# Tracing a nanobody interface on a short-chain dehydrogenase/reductase

The target is the short-chain dehydrogenase/reductase SDR from Actinomycetes.

Target sequence: MLFSPRPSLSWIKPVLDTEASDLADALALNVIAAAAAVRAVLPEMRRHRRGSLLFTTGGAAVEPHRDRAASAIAYAAESAYVRMLHDALADQGVHAAQVTVVGPLGPGARHEPDAVAQQLWRLHTERDQSLVVLR

Starting nanobody, numbered sequentially along the chain: QVQLQESGGGLVQAGGSLRLSCAASGTISSINIMGWYRQAPGKEREFVAAIARDGETTYADSVKGRFTISRDNAKNTVYLQMNSLKPEDTAVYYCAVNTSPYWLSLEFDYWGQGTQVTVSS

The predicted pose of the binder on its target:
């Protein structure tokens, strides 16, 4: 499973202008939807004792920006969730891991899509880390 | 590599209007988000407005109802229509773009040199 949802443009605002509804929506997207997706796929992975739960998180999880409070908080919460999944599933043949991408991703950007894909593939195959931060 | 050129700044009386433009050029296939920031003397740079390729917009609370952001995707150009200008709108206005086709981050990766806007009473 690969989980990489799109953040809302409306979450680009100063932290002092961020409303409770912005936080609720960001947590719903990055945490609640992640948990729902995991619950949908995990029974089969546990039965066969094999699978990968792979997540992408934005750089705001490790380098919070004051104009991205909703994303920063939601990514931090998602990262904690993935760590707990990793520890809970370690002896069950299911690997939970995340790639945190600091900075822009795309052709010609700081992070090429192929480079991010290779990190996700390495986490899937090597199964040695719960977190990789691409700076 | 993307290069940004702002234009349209200047001196205006309170209550007046200005239209800023920013053209993006260089070796890029698409620009995802275009936006405006401003920095007054002695203050930190602050968000003003942003617009996505599909036309979705967001504004800082201090400019809602007075400023309108728009873009021309064919020209890779973003505009900021500033109406009902106030002395507190005095700042250097910076154009910024996000060139990532993937929505993992909303960070702006290229910035213009800025254009001065001065609002006098």
């Amino acid at each position: 499973m690969l989980f990489s949802p799109r953040p809302s443009l409306s979450w680009i605002k100063p932290v002092l202008d961020t409303e409770a509804s912005d936080l609720a929506d960001a947590l719903a997207l990055n945490v609640i939807a992640a948990a729902a997706a995991v619950r949908a796929v995990l029974p089969e992975m546990r039965r066969h004792r094999r699978g990968s739960l792979l997540f992408t998180t934005g750089g705001a999880a490790v380098e919070p920006h004051r104009d991205r409070a909703a994303s920063a908080i939601a990514y931090a919460a998602e990262s904690a969730y993935v760590r707990m999944l990793h520890d809970a599933l370690a002896d069950q043949g299911v690997h939970a891991a995340q790639v945190t991408v600091v900075g822009p991703l795309g052709p010609g950007a700081r992070h090429e899509p192929d480079a991010v894909a290779q990190q996700l593939w390495r986490l899937h195959t090597e199964r040695d880390q719960s977190l990789v931060v691409l700076r | 590599q993307v290069q940004l050129q702002e234009s349209g700044g200047g001196l205006v009386q309170a209550g007046g209007s200005l239209r800023l433009s920013c053209a993006a050029s260089g070796t890029i296939s698409s620009i995802n988000i275009m936006g405006w920031y401003r920095q007054a003397p002695g203050k930190e740079r602050e968000f003003v407005a942003a617009i996505a390729r599909d036309g979705e917009t967001t504004y800082a609370d201090s400019v809602k109802g007075r400023f309108t952001i728009s873009r021309d995707n064919a020209k890779n150009t973003v505009y900021l229509q500033m109406n009902s200008l106030k002395p507190e709108d005095t700042a250097v206005y910076y154009c910024a773009v996000n060139t990532s086709p993937y929505w993992l981050s909303l960070e702006f990766d290229y910035w213009g040199q800025g254009t001065q806007v001065t609002v006098s009473s």

All structures and binding changes here are computational predictions, unconfirmed by measurement.

## 1. S105D and L106F

The model suggests that S105D and L106F, both in CDR3, leave affinity higher than before. S105 only grazes target G103, whereas aspartate forms a salt bridge with target R68 and hydrogen-bonds to the backbone of target G59 and A60. F106 keeps leucine's contacts with target P7 and I12 and spreads onto S8 and L9 in the same stretch. Either the charge pairing or the broader ring could explain the gain. This mutant becomes the baseline.

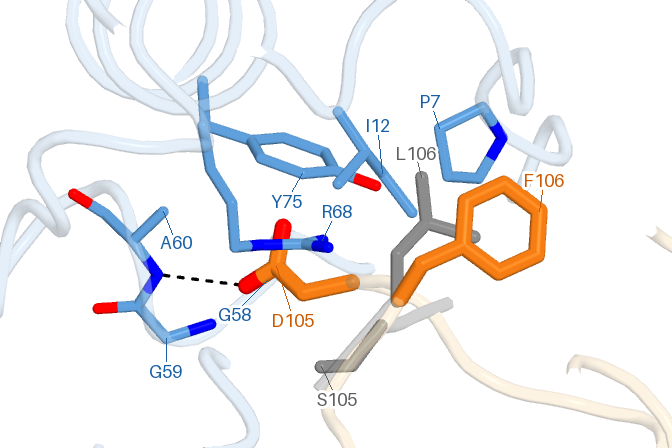
L106F and S105D near target P7, I12 and R68, with old side chains gray, new ones orange and target residues blue. Here and below, any dashes link polar atoms that lie close in one sampled model; the discussion ignores those that don't recur across predictions.

## 2. A50Y, L104I and D105K

Together, A50Y in CDR2 and L104I and D105K in CDR3 are predicted to strongly disfavor binding. No reliable pose emerges, so we can only reason from the baseline, which we keep. Lysine would put a positive charge beside target R68, and isoleucine reshapes a side chain lying against target T56, T57 and V101.

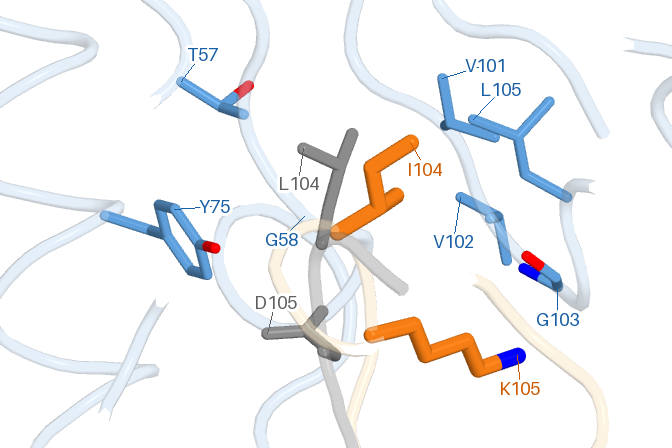
L104I and D105K with target T57, Y75 and V101.

## 3. T57N, W103K and L104I

Against the baseline, the T57N, W103K, L104I mutant loses on predicted affinity. Binder position 57 stays marginal, and K103 actually adds packing against target R6 and P7. I104 keeps the backbone hydrogen bond to target Y75 but trades the target's strand residues T56, T57 and V101 for its L105. Isoleucine's earlier branching may fit this surface poorly, though the three effects cannot be separated.

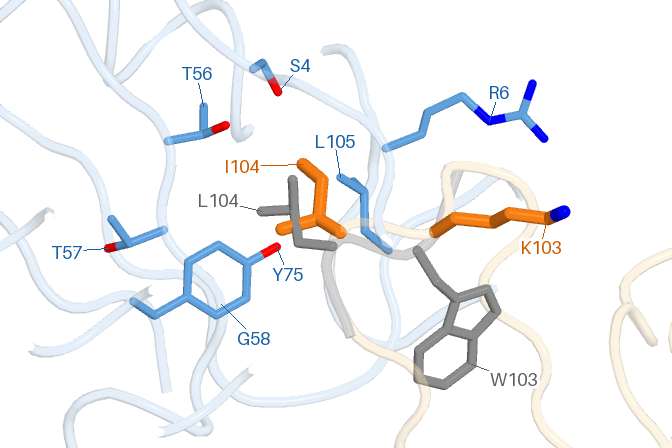
L104I and W103K with target R6, T56, Y75 and L105.

## 4. E56L, S100V and D105L

After E56L, S100V and D105L, the binder is expected to bind far more loosely, and its placement is uncertain. Leucine at binder position 105 cannot reproduce the salt bridge to target R68, while valine lacks the hydroxyl with which S100 bonds to the backbone of target L105. Stripping away polar partners is a plausible cause.

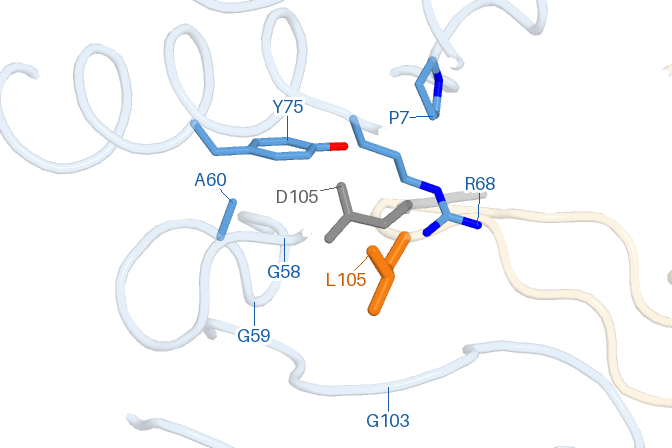
D105L beside target G59, A60 and R68.

## 5. T58Y and L104K

If you make T58Y and L104K, predicted binding drops sharply, with no convincing complex to inspect. Lysine would bring a charge into the site where binder L104 meets target V101. Tyrosine may also be too long to preserve the hydrogen bond from binder T58 to the backbone of target I12.

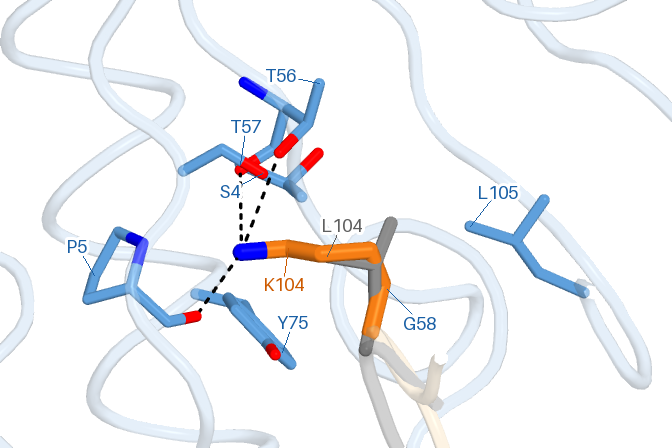
L104K among target T56, T57 and Y75.

## 6. D105S and F106W

The model suggests that D105S and F106W leave affinity about where it was. Serine gives up the salt bridge to target R68 and rests against target P104. Tryptophan retains phenylalanine's contacts and also reaches target R6. The larger ring may offset the lost polar interactions; at least in this pairing, aspartate is dispensable. The baseline keeps D105 and F106.

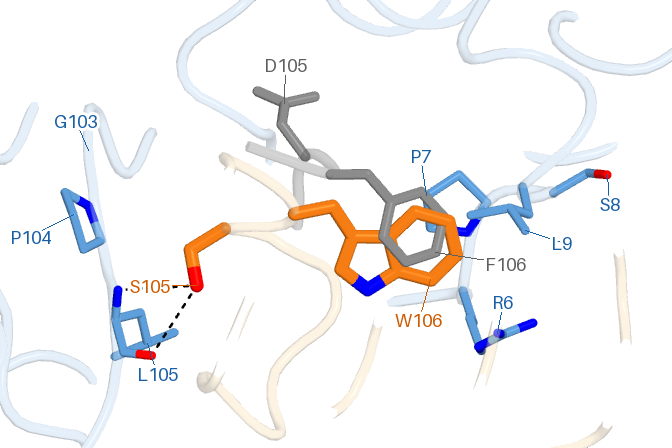
F106W and D105S with target R6, P7, L9 and P104.

## 7. A50G and E56Y

Within CDR2, A50G and E56Y heavily disfavor binding in the calculation, which finds no trustworthy pose. In the baseline, E56 lies against target L9 and A50 just brushes it. Glycine might loosen the nanobody locally, or tyrosine might crowd the interface, but these modest contacts do not explain so large a loss.

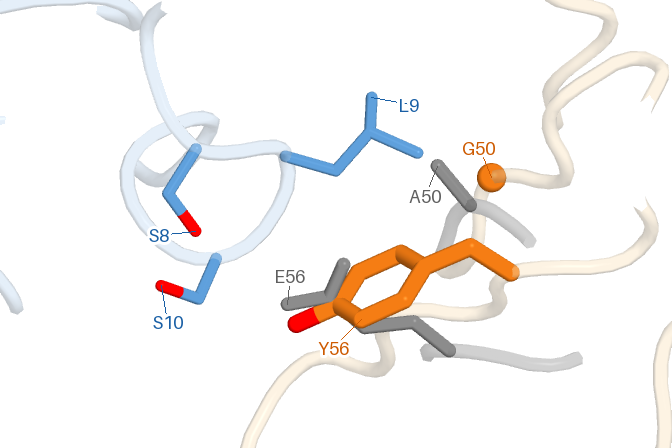
E56Y and A50G near target S8, L9 and S10.

## 8. T58N, W103Y and D109Y

The T58N, W103Y, D109Y mutant beats the baseline on computed affinity. In CDR2, N58 keeps threonine's hydrogen bond to the target backbone at I12, adds another at L9 and contacts target S10. An amide is well suited to pairing with exposed backbone.

In CDR3, Y103 lies against target R6, where tryptophan only skimmed target P7. Y109 covers target G103 and P104, a loop the aspartate hardly reached. Any of these could contribute, and all three substitutions carry forward.

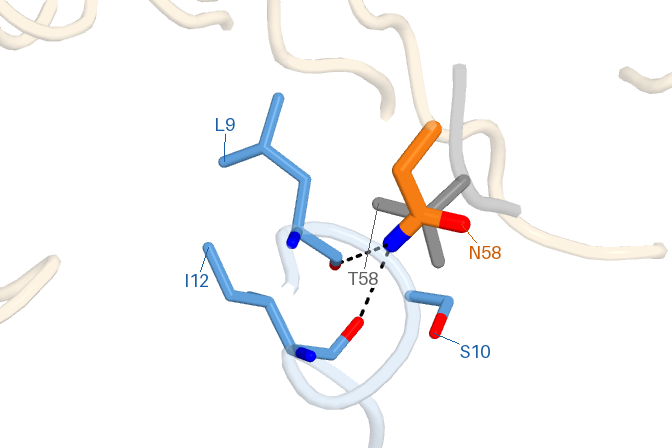
T58N alongside target L9, S10 and I12.

## 9. S29D, S30I and N98L

After S29D and S30I in CDR1 and N98L in CDR3, the binder is predicted to bind tighter. None of the new side chains touches the target consistently, and of the old ones only S29 grazed it, at P107. The pose shifts: binder A50 now meets target L9 and Y103 reaches target P7, while binder D54 and E56 lose salt bridges to target R6. The contacts offer no clear explanation, so the effect may be indirect. This is the new baseline.

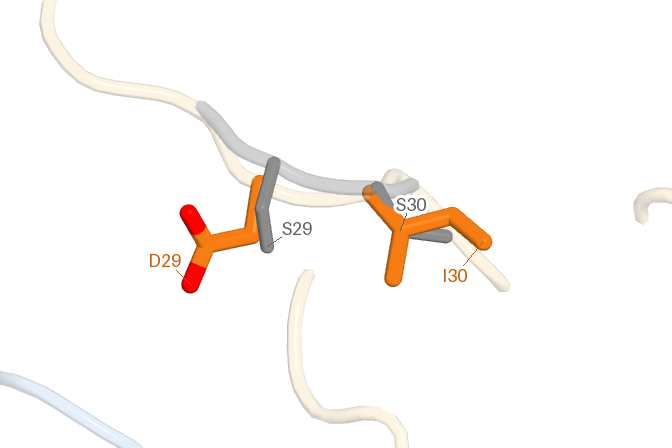
S29D and S30I, with the old binder overlaid on the new pose and no target residue close enough to draw.

## 10. N58I and Y109F

Make N58I and Y109F, and modelled binding goes down. Isoleucine still contacts target L9 and S10 but cannot make asparagine's hydrogen bonds to the target backbone. F109 touches more of the target loop around P104 than tyrosine does, although binder E107 loses its bond to target G103. The missing hydrogen bonds seem to outweigh the extra packing.

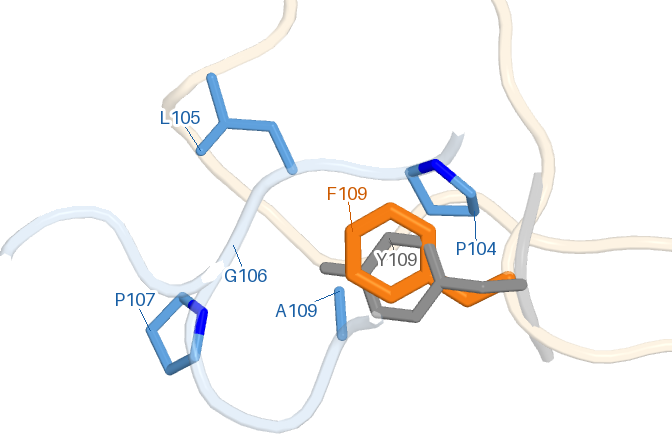
Y109F against target P104, L105, G106 and A109.

## 11. T57I, F106L and Y109D

The model puts affinity lower with T57I, F106L and Y109D. Binder position 57 remains peripheral, and the other two substitutions restore starting residues. L106 loses contact with target S8, and D109 keeps target P104 but loses A109. Less coverage of both target loops probably contributes, as may the lost bond between binder D105 and target S71.

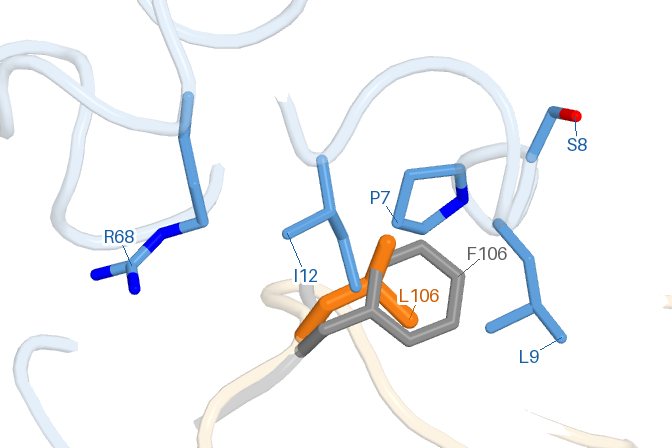
F106L beside target P7, S8, L9 and I12.

## 12. F106H, E107P and Y109W

Within CDR3, F106H, E107P and Y109W are computed to disfavor binding severely, and the pose is unresolved. Proline constrains the loop and removes the carboxylate that links binder E107 to target R68 and the backbone of target G103. Histidine is also more polar than the phenylalanine facing target L9 and I12, and tryptophan adds bulk near target P104. Each could be costly.

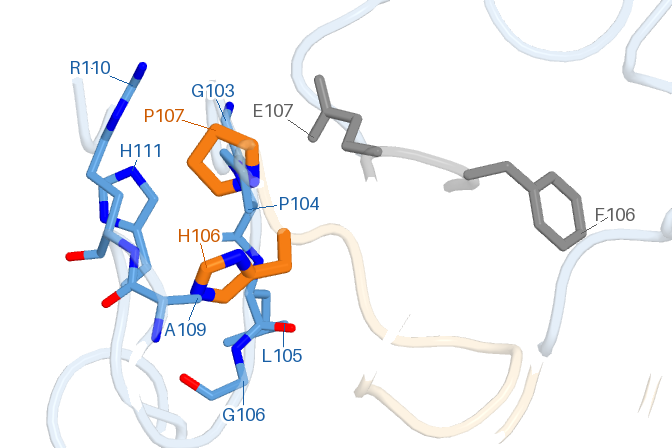
F106H and E107P overlaid on the baseline pose, near target G103, P104 and L105.

## 13. T57I, Y102H and L104E

Against the baseline, the T57I, Y102H, L104E mutant loses badly on predicted affinity and cannot be placed with confidence. Glutamate would likely pay to shed water where binder L104 nestles against target V101 and L105. Histidine may also fail to reproduce Y102's hydrogen bond to target S4.

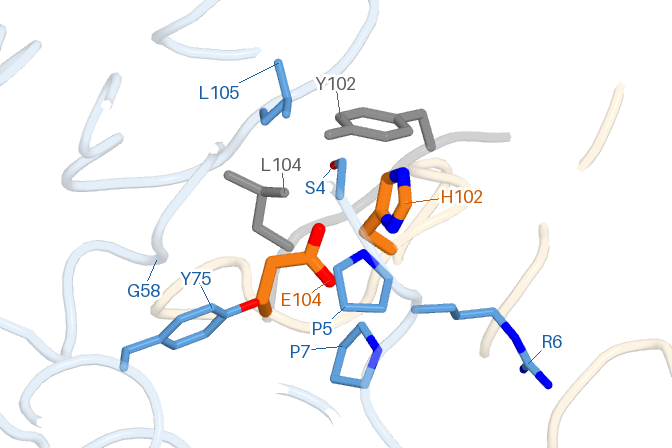
L104E and Y102H overlaid on the baseline pose, with target S4, Y75 and L105.

## 14. D29H, F106L and Y109D

After D29H, F106L and Y109D, we expect looser binding from the model. H29 makes only glancing contact with target P107. As in mutant 11, the two reversions give up target S8 and A109. Seeing the loss again with a different third substitution strengthens the case for the aromatic pair, without telling us which ring matters more.

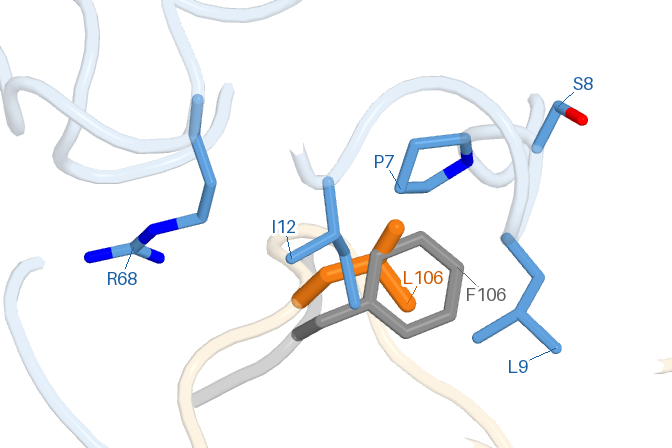
F106L with target P7, S8, I12 and R68.

## 15. I51L, L104Y and F108W

If you make I51L, L104Y and F108W, computed binding falls steeply, leaving no dependable structure. Binder I51 and F108 scarcely reach the target, though replacing them could disturb the nanobody itself. Tyrosine may simply be too large for leucine's place among target T56, G58, V101 and L105.

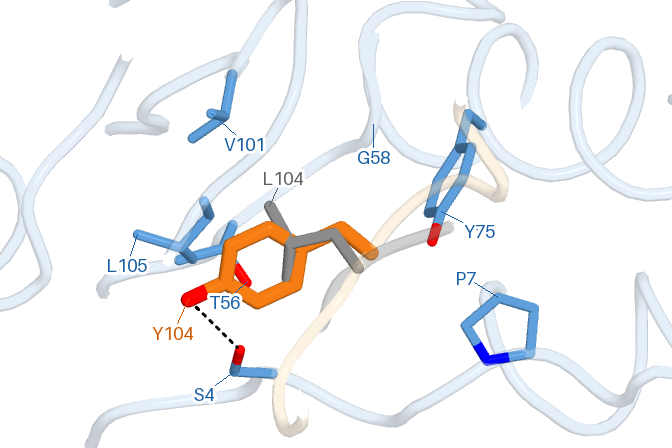
L104Y among target T56, G58, Y75 and V101.

## 16. E56K, Y103D and Y109F

The model suggests that E56K, Y103D and Y109F leave affinity below the baseline. K56 largely withdraws from target L9, and D103 exchanges packing against target R6 and P7 for a bond to the backbone of target L105. F109 retains tyrosine's contacts. Binder D105 and E107 both lose their salt bridges to target R68, so part of the cost may arise away from the substitutions.

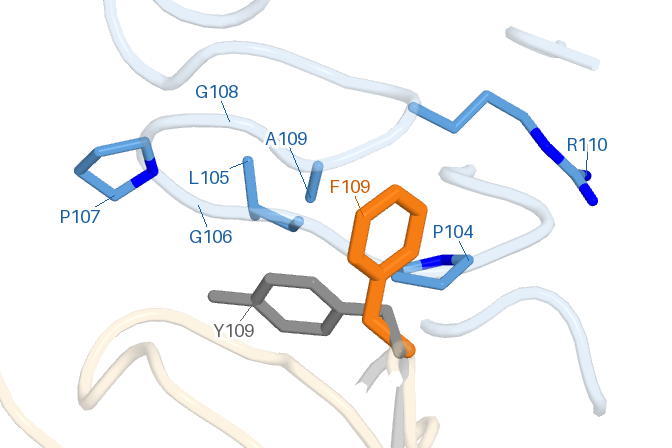
Y109F near target P104, G108 and A109.

## What this target wants from a binder

The best design is mutant 9, carrying S29D, S30I, T58N, N98L, W103Y, S105D, L106F and D109Y. Its predicted binding is far better than the starting nanobody's, with moderate confidence in the interface.

Final sequence: QVQLQESGGGLVQAGGSLRLSCAASGTIDIINIMGWYRQAPGKEREFVAAIARDGETNYADSVKGRFTISRDNAKNTVYLQMNSLKPEDTAVYYCAVLTSPYYLDFEFYYWGQGTQVTVSS

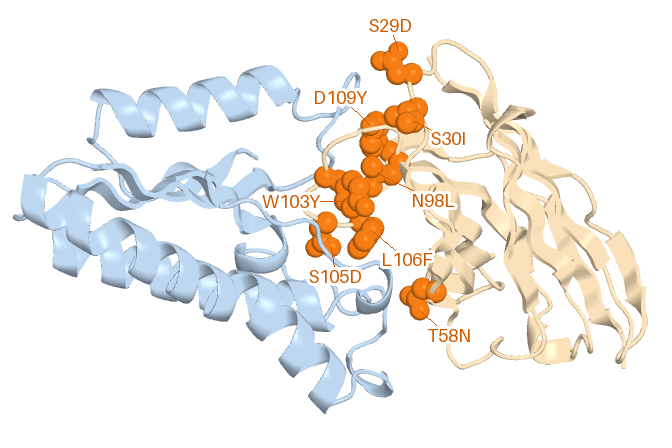
The final complex, with the target pale blue, the binder pale orange and side chains that differ from the start as orange spheres.

The predictions favor an interface carried by CDR3, although no substitution is tested alone. They favor leucine at binder position 104 against the target's strands, and a large hydrophobic ring at 106 over target P7, S8, L9 and I12. Tyrosines at binder positions 103 and 109 suit the loops around target R6 and P104. Acidic residues at binder positions 105 and 107 complement target R68, though S105 is tolerated alongside W106. In CDR2, N58 supplies hydrogen bonds to the target backbone. Binder D29, I30 and L98 appear to help as a group, without steady contact.

The predictions argue against replacing binder L104, since every mutant with isoleucine, lysine, glutamate or tyrosine there fares worse. They likewise discourage lysine or leucine at binder position 105, leucine or histidine at 106, proline at 107, isoleucine or tyrosine at 58, and replacing E56 or Y109.